User: The target is the outer-membrane lipoprotein carrier protein from Aestuariicella.

Target sequence: MKNIRMLALTVLTVWWGACASNAFAASAAEKLTEQLAPLTAITGRFTQIQKDAEGDVFSRSSGTFTMQRPGMLRWETLEPFPQLLVTDGNKIWLYDEDLEQVTISSVDEQLNQTPAIIFSGELKQIKQQFDVYTKDGARFSLKPKGSGEVYQRLDIEFENNLIKRMMILDGFGQTTEFALTDVTATAVKPLSHFQFQAPQGTDVLVHE

Starting nanobody, numbered sequentially: EVQLVESGGGLVQAGGSLRLSCVASGIDIDFSQLAWYRQPPGNERDWVATIFRDYIKYADSVKGRFTVSRDNAKNTLYLQMNSLEPEDTATYYCWDEFFKIWGQGTLVTVSS

Here is the predicted structure of the unmutated complex.
């Protein structure tokens, strides 16, 4: 009997699976998360343009912002009308100085009206909530996976590893476009910088 | 990967019609800002039309003769060209405004 015949074995199948795994699978969402990860505390200026479904501009504004992880944002509109959007990651304050009114709501992706959704949400949730697309690793389009979302598309463009532009397309075909300038790293701010204390005489509205 | 592929070009007599297609992959065409451009022989690319959701705009030179439409099920953008003239001879390109990408182009030749 030939003892050698049982040697013929089984060795060749194992290494195939290892070679085929995920070396090519850096997803657009993973690339986006890698671009966002270093942006832990930044400040800058913005211009904002809103267009209706016909492409006609109906609002222009500008101001400053500070973003700080986890989930903190101060977004101050200076022109044409002073407004302050600030969140500490748990509550959102929207203050309209001219109306002397502040609206307080809990953090909810359905209520985000600015790019705060990218900075205030967990980076892990980006992968879970969006289909993410890219061509060049610098421009990303995010499509919500759910059918009841407030917006239909979110675009983010990076330049020099900083956010340069963003766009939000809502369900009515309106777009909000942001151009960010003078973006730089900043010192970590105290939590109070991302909270709001209403001036005397301010109407306070609480939304659940 | 985001990609655009045009097709449907060819030779047509003046006064004729032709429909171009642009098949997109890696994006949802319904939520993309897309455009048609054309490049006449020996010239620069000229804007033809833009579509984004319900917003559609045409260059004056093609208004009333060309129509842009989408088929979301096929993720395809169309350019219907009617009443073609020899000056419509060009390579036609599909363009995505956000990703800054072109298709390969499709040649349209209008003979007199």
């Amino acid at each position: 009997m030939k003892n050698i015949r049982m040697l013929a074995l089984t060795v060749l199948t194992v290494w195939w699976g290892a070679c085929a795994s995920n070396a090519f699978a850096a997803s657009a969402a993973e690339k986006l998360t890698e671009q966002l990860a270093p942006l832990t505390a930044i400040t800058g200026r913005f211009t904002q343009i809103q267009k209706d479904a016909e492409g006609d501009v109906f609002s222009r504004s500008s101001g400053t912002f500070t973003m700080q992880r986890p989930g903190m944002l101060r977004w101050e509109t200076l022109e044409p009308f002073p407004q302050l959007l600030v969140t500490d990651g748990n509550k959102i304050w929207l203050y309209d100085e001219d109306l002397e009114q502040v609206t307080i709501s809990s953090v909810d992706e359905q209520l985000n009206q600015t790019p705060a959704i990218i900075f205030s949400g967990e980076l892990k949730q980006i992968k879970q909530q969006f289909d993410v697309y890219t061509k060049d690793g610098a421009r990303f389009s995010l499509k919500p996976k759910g059918s009841g979302e407030v917006y239909q598309r979110l675009d983010i463009e990076f330049e020099n590893n900083l956010i340069k532009r963003m766009m939000i397309l809502d369900g009515f075909g309106q777009t909000t476009e942001f151009a960010l300038t003078d973006v730089t790293a900043t010192a970590v701010k105290p939590l109070s910088h991302f909270q709001f204390q209403a001036p005397q005489g301010t109407d306070v509205l609480v939304h659940e | 990967e985001v990609q655009l592929v045009e097709s449907g070009g060819g030779l047509v007599q003046a006064g004729g019609s032709l429909r171009l297609s642009c098949v997109a992959s890696g994006i949802d065409i319904d939520f993309s800002q897309l455009a048609w451009y054309r490049q006449p022989p020996g010239n620069e690319r000229d804007w033809v039309a833009t579509i984004f959701r319900d917003y559609i705009k045409y260059a004056d030179s093609v208004k009333g003769r060309f129509t842009v439409s989408r088929d979301n099920a096929k993720n395809t953008l169309y350019l219907q060209m009617n009443s073609l003239e020899p000056e419509d001879t060009a390579t036609y390109y599909c363009w995505d405004e956000f990703f800054k990408i072109w298709g390969q182009g499709t040649l349209v030749t209008v003979s007199s």

Expert: All structures and binding changes here are computational predictions, unconfirmed by measurement.

User: Do F31K and Y55Q together reduce the binder's affinity?

Expert: Yes, predicted affinity drops sharply. In CDR1, F31 lies against target K143, Q152, R153 and L169; in CDR2, Y55 touches target E54. The mutant has no reliable pose. Lysine may be repelled by K143 and R153, but the swaps' effects can't be separated.

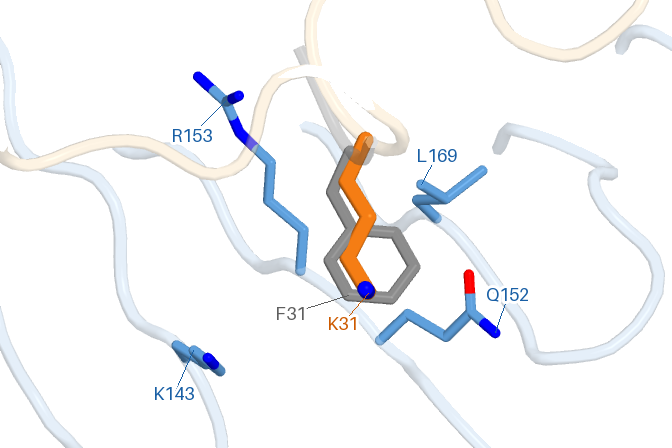
F31K beside target K143, Q152, R153 and L169, with the old side chain gray, the new orange and the target blue. Dashes in these pictures mark polar contacts in a single prediction; some don't hold up in repeat predictions, and the text doesn't count them.

User: Say whether F52D with F98R raises binding.

Expert: It doesn't; predicted binding falls steeply. F52 covers target L169 and T175, while F98 in CDR3 meets target R139, F140, S141 and D155. Replacing both rings with charges plausibly spoils that packing, and no convincing pose emerges.

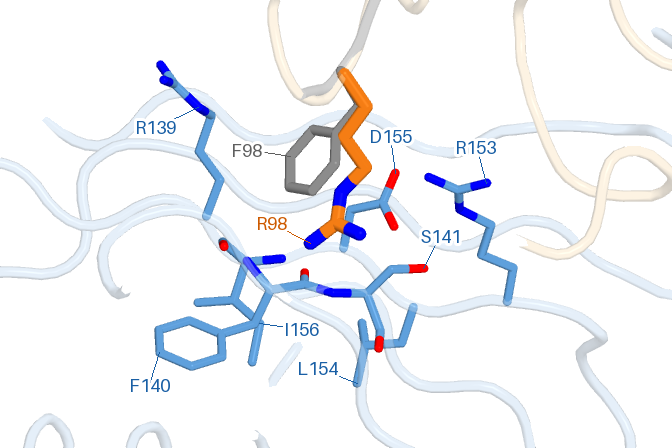
F98R laid onto the parent's pose, near target R139, F140, S141 and D155.

User: Does the R53P, Y55R mutant show enhanced affinity over the parent sequence?

Expert: No, it is predicted to be greatly diminished. R53 rests on target L169 and Y55 on target E54, but the mutant can't be placed confidently. Proline may distort CDR2, though either swap could be responsible.

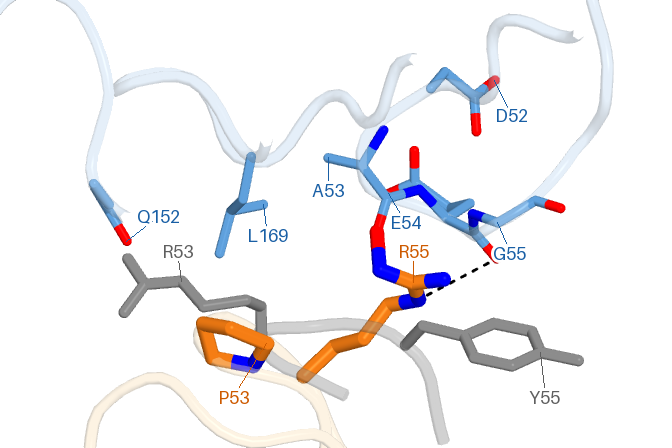
R53P and Y55R near target E54, Q152 and L169.

User: Does F99A reduce affinity?

Expert: Yes, modelled affinity decreases greatly. This CDR3 ring nestles among target Y133, T134, R139 and S141. Alanine's methyl group probably can't fill that space, and the pose becomes uncertain.

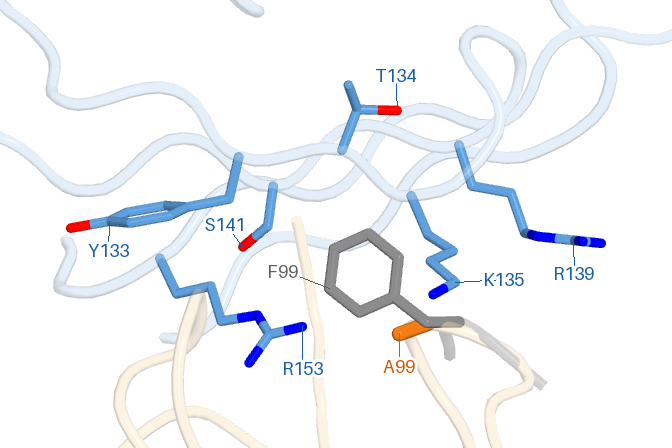
F99A laid onto the parent's pose, among target Y133, T134, R139 and S141.

User: Say whether Q33K raises binding.

Expert: It doesn't; predicted binding is flat. Q33 in CDR1 has no consistent target contact, and lysine only brings a like charge near target K51, apparently at little cost.

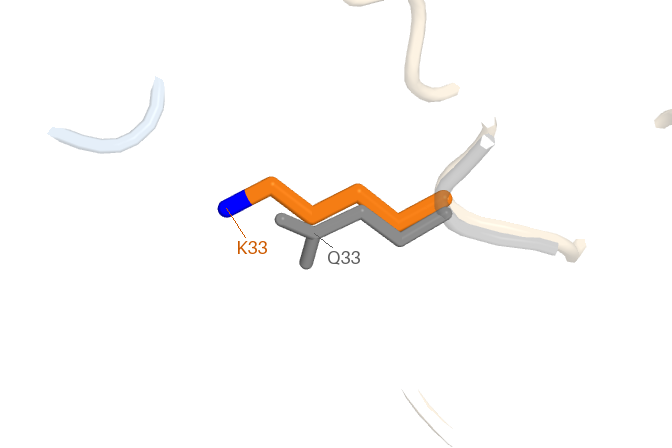
Q33K, with no target residue near enough to draw.

User: Does S32A show enhanced affinity over the parent sequence?

Expert: No, the prediction is comparable. The serine hydrogen-bonds to target R153, whereas alanine only grazes it, so that bond seems dispensable.

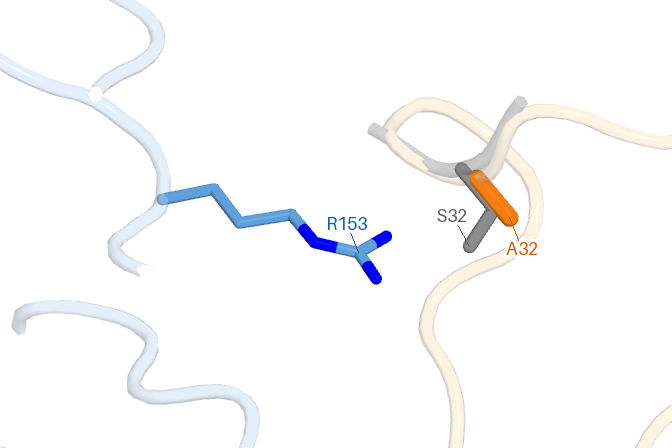
S32A beside target R153.

User: Do Y55Q and I101M together reduce affinity?

Expert: No, predicted affinity increases, and both swaps enter the parent sequence. Q55 keeps the contact with target E54, and its amide adds a hydrogen bond to target A53's backbone. M101 in CDR3 lies against target K135, as isoleucine did. Binder F98 gains a backbone bond to target R139, while binder E1 stops packing against K135. Neither swap alone can be credited, but tolerance of Q55 here suggests F31K caused the earlier loss.

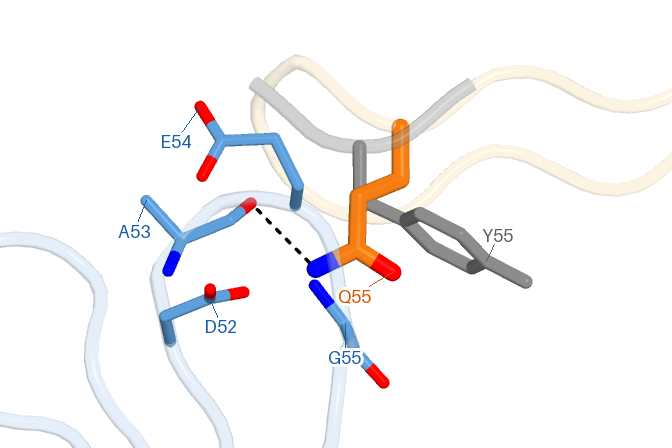
Y55Q near target A53 and E54.

User: Say whether I27L with F98Y raises binding.

Expert: It doesn't; it lowers predicted binding. Binder position 27 only brushes target Y133 either way. Tyrosine keeps the ring's packing and hydrogen-bonds to the backbone of target F140 and I156, but the bonds from position 98 to target R139 and from Q55 to target A53 disappear. The exchange may be unfavorable, though I27L could also contribute.

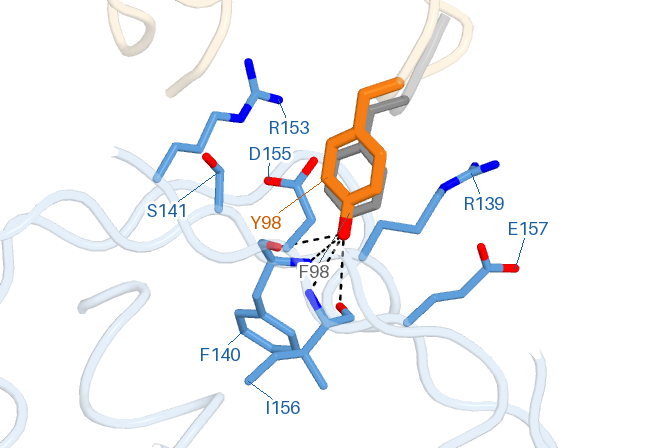
F98Y near target R139, F140, D155 and I156.

User: Does G26L show enhanced affinity over the parent sequence?

Expert: No, it is computed to be comparable. This CDR1 glycine hardly reaches target Y133. Leucine does settle against the ring, but that contact seems to add little.

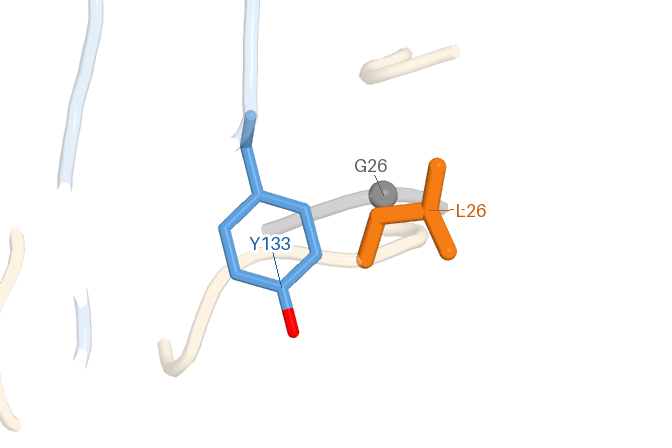
G26L beside target Y133.

User: Does F98G reduce affinity?

Expert: No, predicted affinity increases, and G98 joins the parent sequence. The contacts with target R139, F140 and D155 give way to a backbone hydrogen bond with target R165, and the binder shifts. F31 gains target K143 but loses L169 and its bond to R153; F52 trades target T175 for G173; and K57 meets target E54. Removing the side chain may allow a better overall fit.

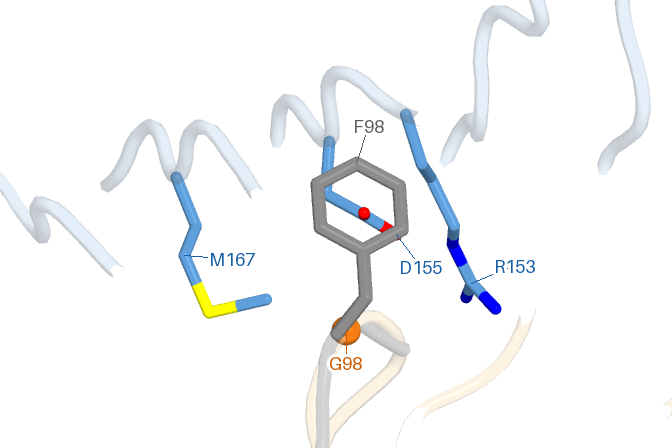
F98G with the old binder laid onto the new pose, near target R153, D155 and M167.

User: Say whether K57R raises binding.

Expert: It doesn't; modelled binding is flat. In CDR2, both side chains lie on target E54 and bond to its backbone. Arginine adds a bond to target A53's backbone but gives up lysine's salt bridge with target D56. Elsewhere, E1 and F31 gain packing while D28 loses its salt bridge with target K143, so the changes may cancel.

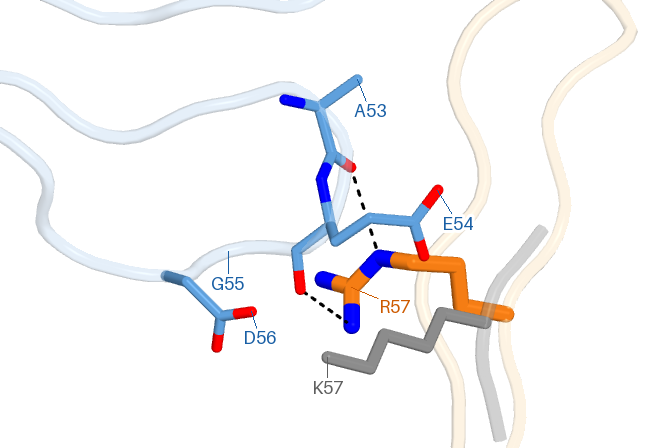
K57R near target A53, E54 and D56.

User: Does G26W show enhanced affinity over the parent sequence?

Expert: No, it is predicted to be much diminished. Despite its size, tryptophan makes scarcely more contact with target Y133 than glycine. Binder F31 and F52 gain packing, but E97 leaves target M167 and K100 loses its backbone bond to target R139. The bulky ring may unsettle CDR3 indirectly.

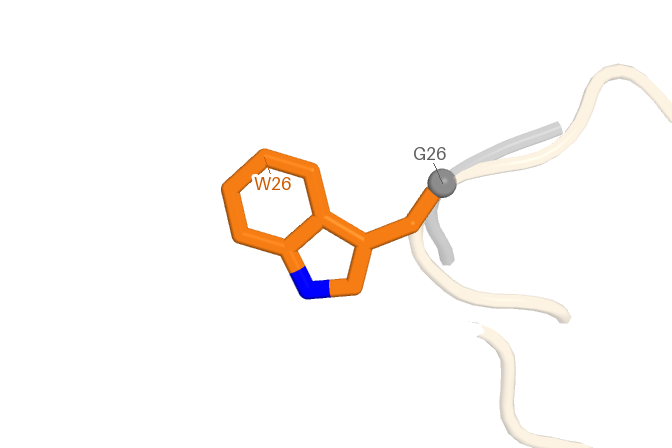
G26W, with no target residue near enough to draw.

User: Does G26P reduce affinity?

Expert: No, predicted affinity increases, and the parent sequence takes P26. Proline sits against target Y133, which glycine hardly reached, and binder R53 gains contact with target Q152. Since leucine also reached Y133 without benefit, proline's compact shape or stiffening of CDR1 may be what helps.

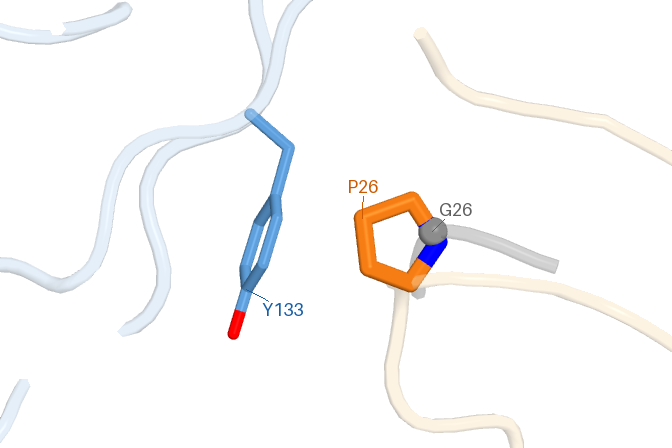
G26P beside target Y133.

User: Say whether D28N with K100G raises binding.

Expert: It doesn't; predicted binding falls sharply, with no dependable pose. D28 forms a salt bridge with target K143. K100 forms another with target E177, lies along target R165 despite their like charges, and bonds through its backbone to target R139. Removing both salt bridges is a plausible cause, but each swap's share is unknown.

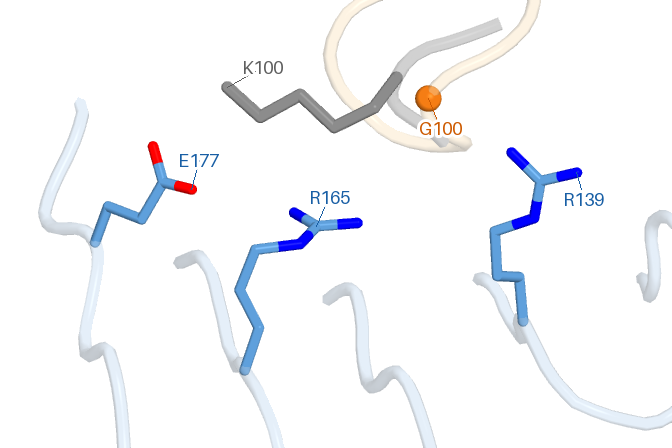
K100G laid onto the parent's pose, near target R139, R165 and E177.

User: Does G98Q show enhanced affinity over the parent sequence?

Expert: No, the prediction is greatly diminished. Glutamine still bonds to target R165, and adds packing on D155 and bonds to the F140 and I156 backbone. Yet the binder shifts: F31 and F52 revert toward their contacts from before F98G, and V2 loses its backbone bond with target T134. A side chain here seems to obstruct the fit glycine allows.

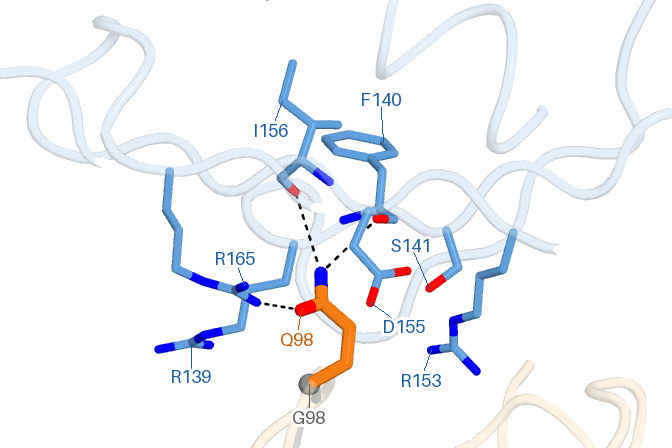
G98Q with the old binder laid onto the new pose, near target F140, D155, I156 and R165.

User: Does D96V reduce affinity?

Expert: Yes, predicted affinity decreases greatly, and no reliable pose remains. D96 in CDR3 forms a salt bridge with target R153. Valine can't make it, which probably outweighs any relief from repulsion by nearby target D155.

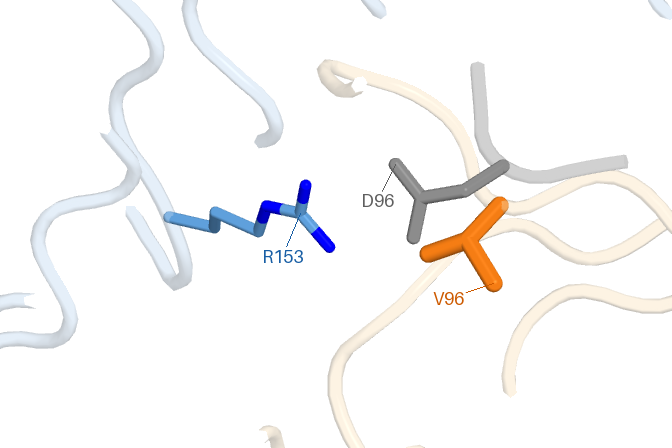
D96V laid onto the parent's pose, beside target R153.

User: Which design is best overall?

Expert: The one carrying G26P, Y55Q, F98G and I101M. It is predicted to bind far better than the start, with a confidently modelled interface.

Final sequence: EVQLVESGGGLVQAGGSLRLSCVASPIDIDFSQLAWYRQPPGNERDWVATIFRDQIKYADSVKGRFTVSRDNAKNTLYLQMNSLEPEDTATYYCWDEGFKMWGQGTLVTVSS

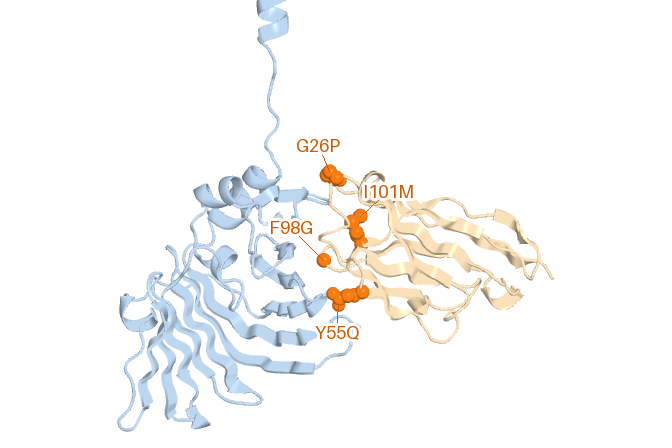
The final complex, with the target pale blue, the binder pale orange and the changed side chains as orange spheres.

User: What does this target want from a binder?

Expert: The predictions favor a large ring at binder position 99, among target Y133, T134, R139 and S141, and an acid at 96 facing target R153. They favor glycine at 98, whose backbone reaches target R165, and proline at 26 against target Y133.

Paired swaps give less certain support for keeping the rings of F31, against target K143 and Q152, and F52, against target L169 and G173. The same goes for D28 and K100, which pair with target K143 and E177. Q55 and M101 are favored as a pair, while positions 32, 33 and 57 tolerate the swaps tried.

The predictions argue against shrinking F99, removing D96's charge, putting tryptophan at 26 or restoring a large side chain at 98. Extra local contacts appear to help only when the rest of the binder still fits.